Mutating a minibinder against a DUF1877 domain-containing protein

The target is a DUF1877 domain-containing protein from Luteibacter.

Target sequence: MSMIGYFRRLNPATAQLAMTDAASADHLFTGSGAEGELDVDKAWHAIHFVLNGEPWPNPGLLSQVVFGGEPFGDDLGYGPARHLDPMTVKAIAEELRDIDPDAIVAAVDLSRLDDAEIYSGEWAANGDGSRRYIKDNLRALCTFYATAAARDEAVVAWLG

Starting binder sequence: MSVEIEIGGGKAKLLDEYDVDVDALKPGEVVEIFVKVDSPLEAWNQYGVVAARIKRRHPDVDVEQAYIDPDEPNIVTMRVRRR

The predicted pose of the binder on its target:
């Protein structure tokens, strides 16, 4: 059973409608590769750990990258979707702008991910494969937030 | 999975596993809600379910950003403010 990290950037009006009207939301959070959608596969938990130095949500802004947003709507299997408003998206993008995915992932001790039980495990065993996997998805996520911020968009995130 | 929900501080009471009696709160009052499950990920998922249901049933409350204390990783703390 897989837990895939999905993100979708949306104009604020569409995001607001999805938060208040279940019928409007049905088409948006499908994981189908729609415009403005990104998935980071199973890398979401490792990305959180690399950015924050700890496995679970904290009050800091970098914790909101993966775990942030206001929950809304129905349970999608691993909790509901979460909505980040455009101001939060811009703040996240500004923090991520100073992060070099190559450098931060190269510096991490992969055994710490396994010690912290980061989903889905075996991070140290896969060595450089793990580093490339985390780095490529982190870079995609950084680009995603930068795009959303530049367009004054909201972001919706979910696990599927 | 067993989900435990506790209410700390304030005047609201738990109505069932997934709802809080927010009508007992005056405008501006806050209640803390603790969602406890056997794992931090599941606690986070269940916090989301609880938060979304509270907002749906009580559209004039605010659910503020939740967090997990690293010393108690199976408990999500969320704050609900009556507008």
């Amino acid at each position: 059973m897989s837990m895939i990290g999905y993100f979708r950037r949306l104009n604020p009006a569409t995001a607001q409608l999805a938060m208040t009207d279940a019928a409007s939301a049905d088409h948006l959070f499908t994981g189908s590769g729609a415009e403005g959608e990104l998935d980071v596969d199973k890398a979401w938990h490792a990305i959180h750990f690399v950015l924050n130095g700890e496995p679970w949500p904290n009050p800091g802004l970098l914790s909101q990258v993966v775990f942030g947003g206001e929950p809304f709507g129905d349970d999608l299997g691993y909790g509901p979707a979460r909505h980040l408003d455009p101001m939060t998206v811009k703040a996240i993008a500004e923090e991520l702008r100073d992060i070099d995915p190559d450098a931060i992932v190269a510096a991490v001790d992969l055994s710490r991910l396994d010690d912290a039980e980061i989903y889905s495990g075996e991070w140290a065993a896969n060595g450089d494969g793990s580093r490339r996997y985390i780095k490529d998805n982190l870079r995609a996520l950084c680009t995603f937030y930068a795009t959303a911020a530049a367009r004054d968009e909201a972001v919706v995130a979910w696990l599927g | 999975m067993s989900v435990e929900i506790e209410i700390g501080g304030g005047k609201a009471k738990l109505l069932d596993e997934y709802d809080v009696d927010v009508d007992a709160l005056k405008p501006g009052e806050v209640v803390e809600i603790f969602v406890k499950v056997d794992s931090p990920l599941e606690a986070w998922n269940q916090y989301g379910v609880v938060a979304a249901r509270i907002k749906r049933r009580h559209p004039d409350v605010d659910v503020e950003q939740a967090y997990i204390d690293p010393d108690e990783p199976n408990i999500v703390t969320m704050r609900v403010r009556r507008r």

All structures and outcomes here are computed predictions, and none has been confirmed by experiment.

Can the binder mutation I68E be regarded as beneficial for engaging the target? No, it is predicted to be detrimental compared with the reference, meaning the best design so far, which in this trial is the starting binder. Ile68 sits in a binder loop, where it rests against the target's Trp56 and Pro57 and forms a backbone-to-backbone hydrogen bond with Pro57. Glutamate keeps only a glancing contact with Trp56. The binder also shifts on the target, and its neighboring Tyr67 loses contact with the target's Asn58 and Pro59. A charged group is probably a poor partner for the nonpolar rings of tryptophan and proline. The reference keeps Ile68.

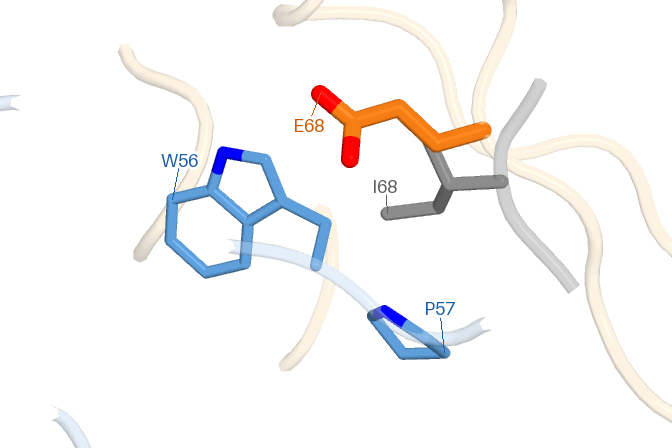
I68E beside the target's Trp56 and Pro57, with the old side chain in gray, the new one in orange and target residues in blue. Dashes in these pictures mark polar contacts in a single prediction; a bond that most other predictions lack is treated as absent in the text.

Might the F34A variant be expected to bind the target more poorly? No; predicted binding is similar. Position 34 lies on the binder's second strand, and neither phenylalanine nor alanine makes a lasting contact with the target, which may be why the ring is dispensable. There are changes elsewhere: the binder's Lys55 gains a hydrogen bond to the backbone of the target's Pro71, while the binder's Tyr67 leaves the target's Asn58 and Pro59 and its Ile68 loses the backbone bond to Pro57. Together these make little difference, and the mutation is not carried forward.

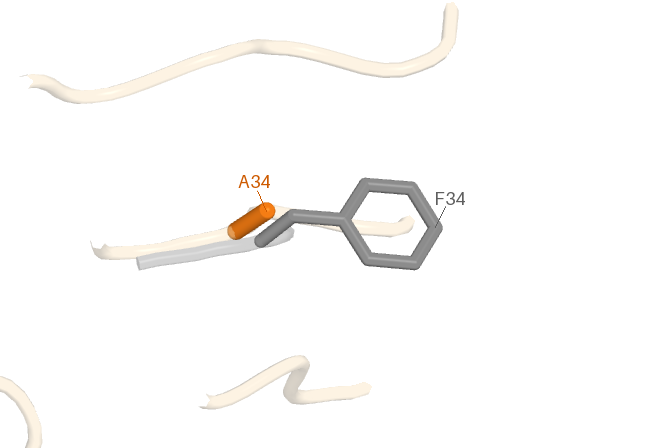
F34A in close-up, with no target residue near enough to be drawn.

Which better describes the A52N variant: a stronger predicted binder than the reference, or a weaker one? Neither; it is modelled as binding about equally. Ala52, on the binder's first helix, lies against the target's Phe72. Asparagine keeps that contact, reaches the target's Pro71 and hydrogen bonds to the backbone of its Gly73. The binder's Lys55 also gains a hydrogen bond to the Pro71 backbone, but its Ala51 loses contact with that proline. A polar group must give up water to bond with a partner, so the new bonds may only repay that cost. Ala52 stays.

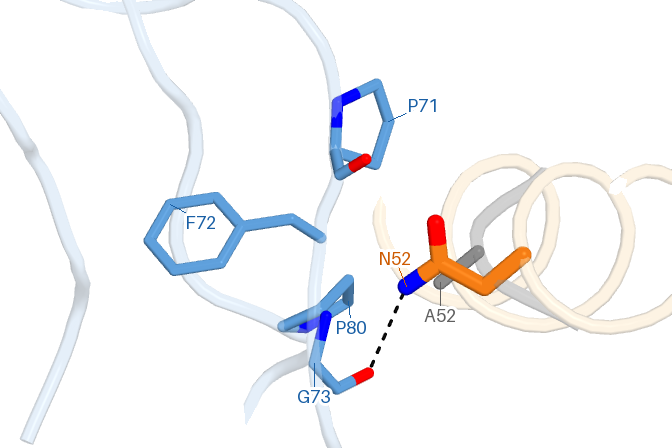
A52N among the target's Pro71, Phe72, Gly73 and Pro80.

Would L41D likely compromise the binder's hold on the target? Yes, the hold is predicted to weaken. Leu41, early in the binder's first helix, nestles against the target's Met3, Trp44 and Trp56. Aspartate makes no persistent contact with the target, and the binder settles in a different position. Methionine and tryptophan offer a greasy surface that suits leucine, whereas a short, charged side chain probably can neither cover it nor find a polar partner there. Leu41 is retained.

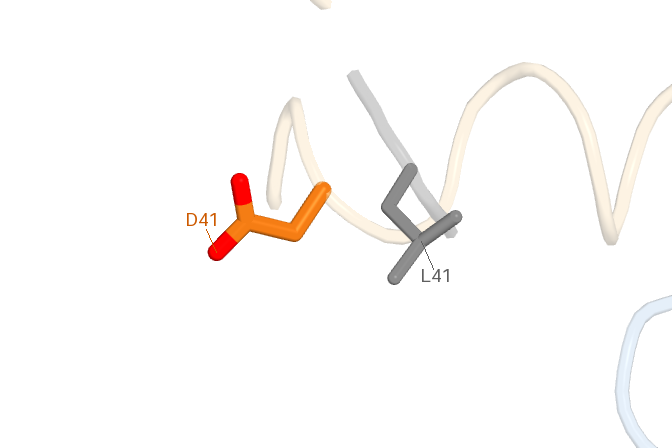
L41D, with the old binder superimposed on the new pose and no target residue close enough to show.

Can P40L be regarded as helpful for engaging the target? No, it is predicted to be highly detrimental. Pro40, at the start of the binder's first helix, lies against the target's Trp56. With leucine in its place, the binder cannot be placed on the target with any confidence, so there are no new contacts to interpret. Proline restrains the backbone, often suits the first turn of a helix and stacks well on aromatic rings. Leucine is also nonpolar, but it may be unable to stand in for that compact, rigid shape. The reference is unchanged.

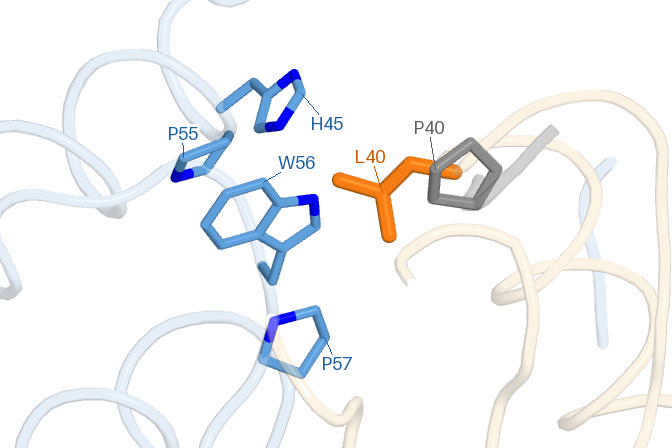
P40L near the target's His45, Pro55, Trp56 and Pro57.

Might the G48Y variant be expected to bind more poorly? Yes, far poorer binding is expected. Gly48 sits in the middle of the binder's first helix and just grazes the target's Pro71 and Pro80. The tyrosine variant yields no reliable arrangement of the complex. Glycine has no side chain, so even a faint contact suggests that the helix passes very close to the target here. A large aromatic ring would plausibly hold the two surfaces apart. Gly48 stays in the reference.

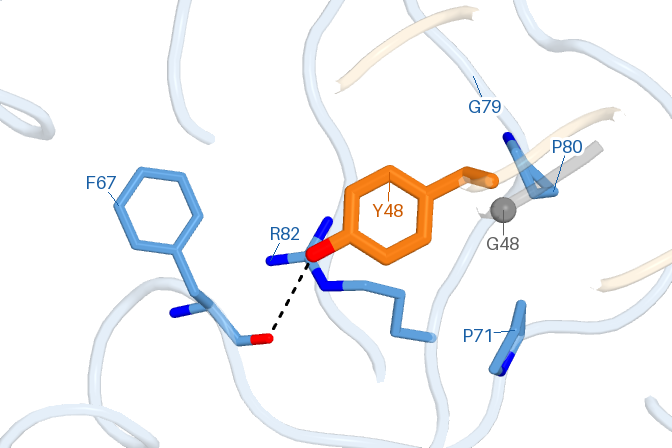
G48Y with the target's Phe67, Pro71, Gly79, Pro80 and Arg82.

Is the P40N variant better described as a stronger predicted binder than the reference, or a weaker one? A weaker one, although the predicted loss is smaller than with leucine. Asparagine at this helix position still touches the target's Trp56, as proline does, so the contacts alone do not explain the result. Since a polar and a nonpolar replacement both fall short, the likely common factor is the loss of proline's ring and the backbone shape it imposes. Pro40 is kept.

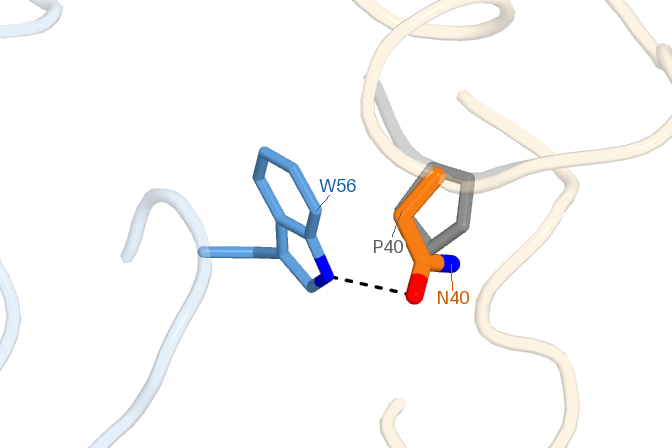
P40N next to the target's Trp56.

Would V63L be likely to loosen the binder's hold? Unlikely; the hold is predicted to tighten. Val63, on the binder's third strand, has no consistent contact with the target. Leucine extends one carbon farther and reaches the target's Glu70. Although glutamate is charged at its tip, its stem is hydrocarbon and can support a nonpolar neighbor, which may account for the gain. The improvement comes even though the binder's Lys55 loses its salt bridge to that same Glu70. The V63L variant becomes the reference.

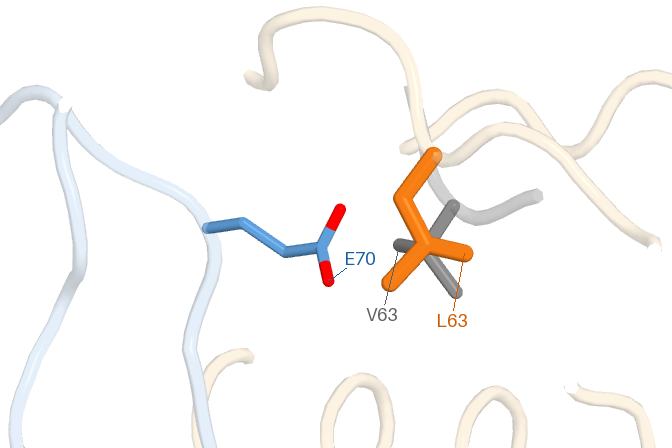
V63L alongside the target's Glu70.

Can A51V, added to this new reference, be considered beneficial for engagement? No, it is computed to be detrimental. Ala51, on the binder's first helix, touches the target's Pro71, and valine does too. Elsewhere, the binder's Lys55 regains its salt bridge with the target's Glu70, while the binder's Gln65 loses contact with the target's Gln64. Valine branches right next to the backbone and is less suited to a helix than alanine, so it may crowd a spot where a methyl group is enough. The restored salt bridge does not make up the difference, and Ala51 remains.

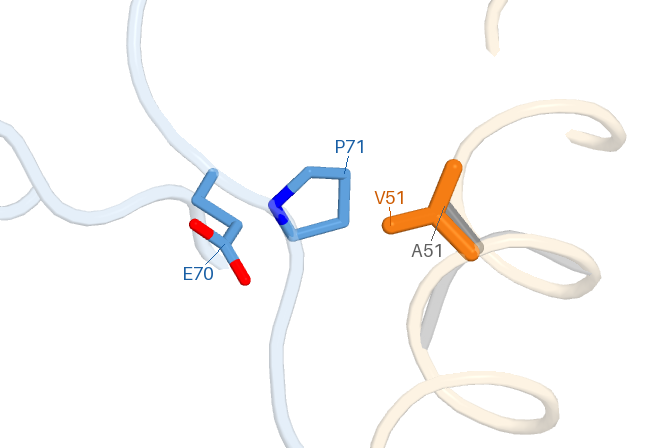
A51V facing the target's Glu70 and Pro71.

Might P40L be expected to bind more poorly when it is made in the reference carrying Leu63? Yes, much poorer binding is expected. In this trial the complex can be modelled, and leucine touches the target's Trp56 just as proline does. The binder's Arg56 even gains a salt bridge to the target's Asp74. However, the binder's Asn45, Leu63 and Tyr67 lose their respective contacts with the target's Gly79, Glu70 and Pro59. Such scattered losses suggest that proline helps seat the binder as a whole, which would fit all the replacements tried here. The mutation is discarded.

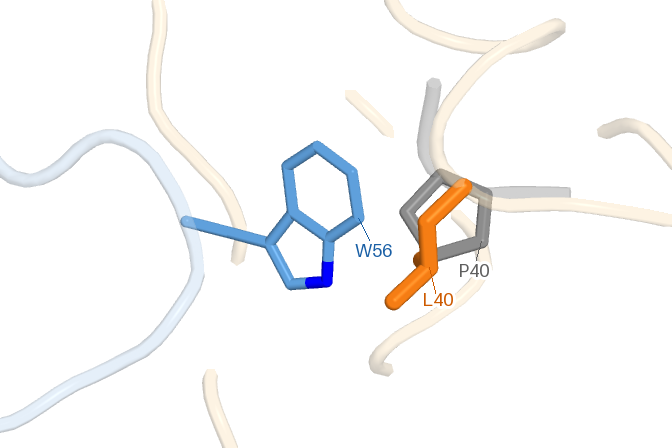
P40L against the target's Trp56.

Which better describes the Y67F variant, a stronger predicted binder than the reference or a weaker one? Neither; its predicted binding is about the same. The binder's Tyr67 sits in the loop beside Ile68 and leans on the target's Asn58 and Pro59. Phenylalanine, which lacks only the hydroxyl group, preserves both contacts. The ring therefore appears to supply the packing, with the hydroxyl adding little. The reference keeps tyrosine.

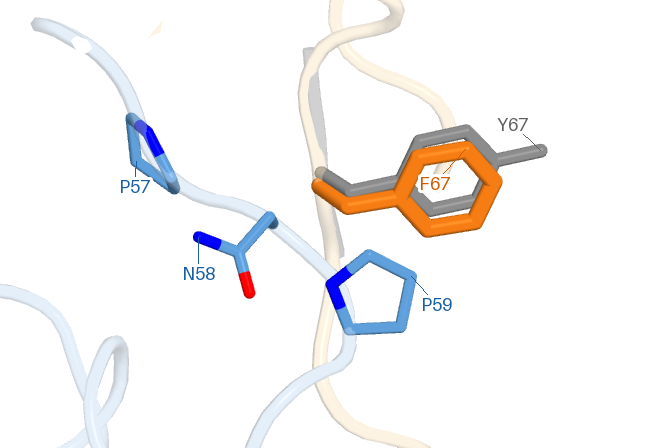
Y67F by the target's Pro57, Asn58 and Pro59.

Would I68K likely compromise the hold on the target? Yes, and the predicted damage is severe. Isoleucine in this binder loop covers the target's Trp56 and Pro57 while its backbone bonds to Pro57. With lysine, no trustworthy bound structure emerges. Because both a negative and a positive side chain do worse here, the sign of the charge is probably not the main problem. The patch more likely needs a compact, nonpolar partner. Ile68 stays.

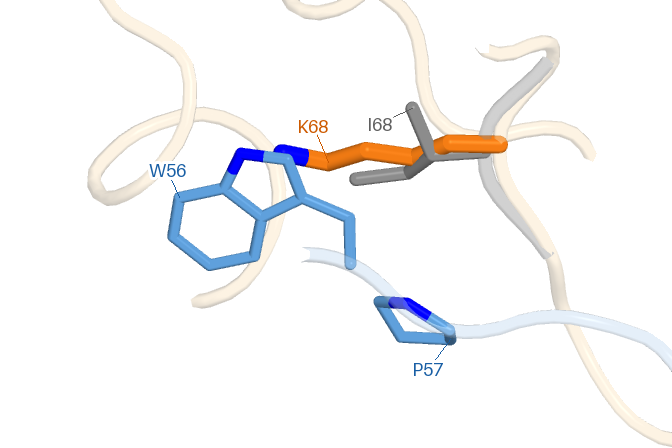
I68K near the target's Trp56 and Pro57.

Can W44M be regarded as beneficial for engaging the target? No, it is predicted to be strongly detrimental. The binder's Trp44 projects from its first helix onto the target's Pro57 and Phe67. Methionine keeps Pro57 and picks up the target's Trp56, but it no longer meets Phe67, and the binder's Leu63 also loses the target's Glu70. Being hydrophobic is apparently not enough: a slim, flexible chain probably cannot fill the space that tryptophan's broad, flat ring system occupies. The binder keeps its Trp44.

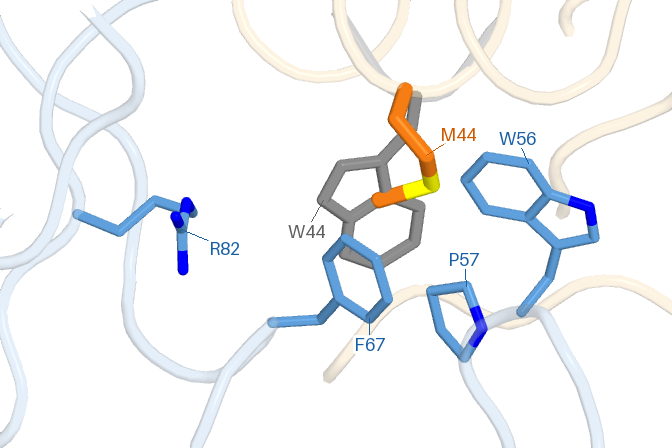
W44M among the target's Trp56, Pro57, Phe67 and Arg82.

Might the Q65E variant be expected to bind less well? No; modelled binding is similar. Gln65, in a binder loop, hydrogen bonds to the backbone of the target's Asn58 and Pro59 and lies against its Pro59 and Gln64. Glutamate has nearly the same shape but lacks the amide hydrogens that let glutamine donate hydrogen bonds, and it keeps only the Gln64 contact. The unchanged outcome suggests that the lost bonds contribute little, perhaps because water can take their place. The mutation is not adopted.

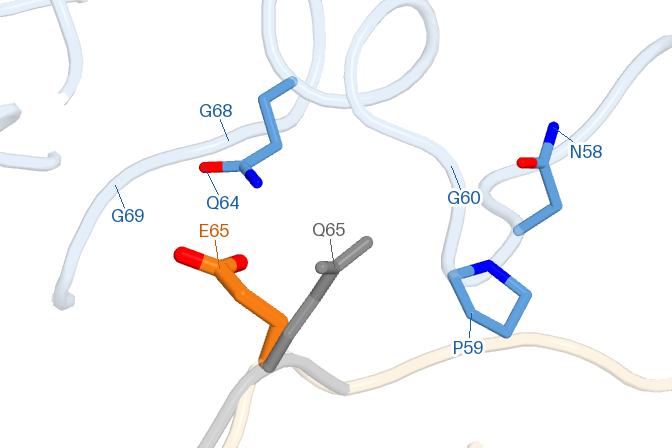
Q65E with the target's Asn58, Pro59, Gly60, Gln64, Gly68 and Gly69.

Is the N45I variant a stronger predicted binder than the reference, or a weaker one? A stronger one. Asn45, on the binder's first helix, touches the target's Tyr78 and Gly79. Isoleucine keeps only the Tyr78 contact, but its nonpolar side chain is plausibly a better match for that aromatic ring than an amide is. Farther along the helix, the binder's Ala52 now reaches the target's Pro80 and its Arg56 forms a salt bridge with the target's Asp74, so the helix may also sit more snugly. N45I is carried forward.

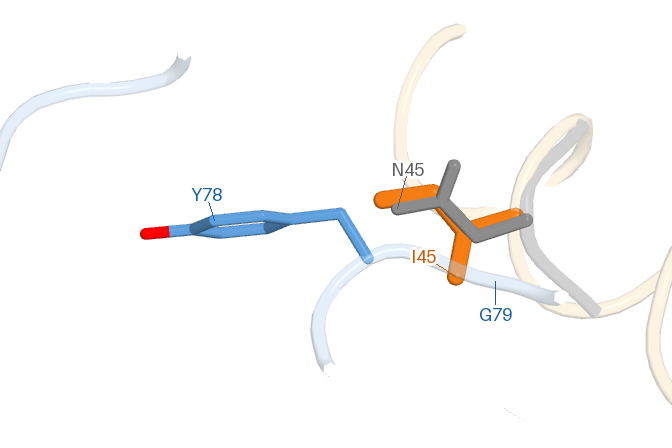
N45I beside the target's Tyr78 and Gly79.

The best design overall combines V63L and N45I. It is predicted to bind far better than the starting binder, and its interface is modelled with confidence.

Final binder sequence: MSVEIEIGGGKAKLLDEYDVDVDALKPGEVVEIFVKVDSPLEAWIQYGVVAARIKRRHPDVDLEQAYIDPDEPNIVTMRVRRR

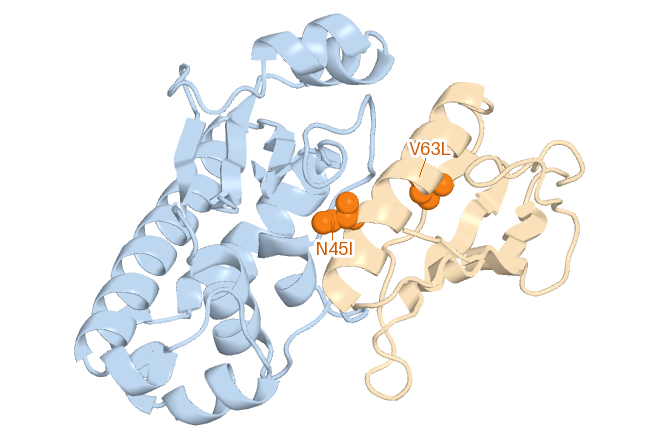
The whole final complex, with the target in pale blue, the binder in pale orange and the side chains that differ from the start as orange spheres.

What does this target want from a binder? The predictions favor closely fitted, nonpolar side chains against its exposed loops. Around the target's Trp56 and Pro57, they favor a rigid proline at binder position 40, leucine at 41, isoleucine at 68 and a broad tryptophan at 44 that also reaches the target's Phe67. They favor isoleucine at binder position 45 against the target's Tyr78, and leucine at 63 to reach the target's Glu70. Where the helix passes the target's Pro71, small residues do best among those tried, with glycine at 48 and alanine at 51.

Other binder positions are more forgiving, accepting alanine at 34, asparagine at 52, glutamate at 65 and phenylalanine at 67. The binder's Lys55 and Arg56 pair with the target's Glu70 and Asp74 in the final model, but these salt bridges come and go without tracking the outcome, and extra hydrogen bonds bring no clear gain. The predictions argue against putting charge at binder positions 41 or 68, adding bulk at 48 or 51, slimming down the side chain at 44 and replacing the proline at 40.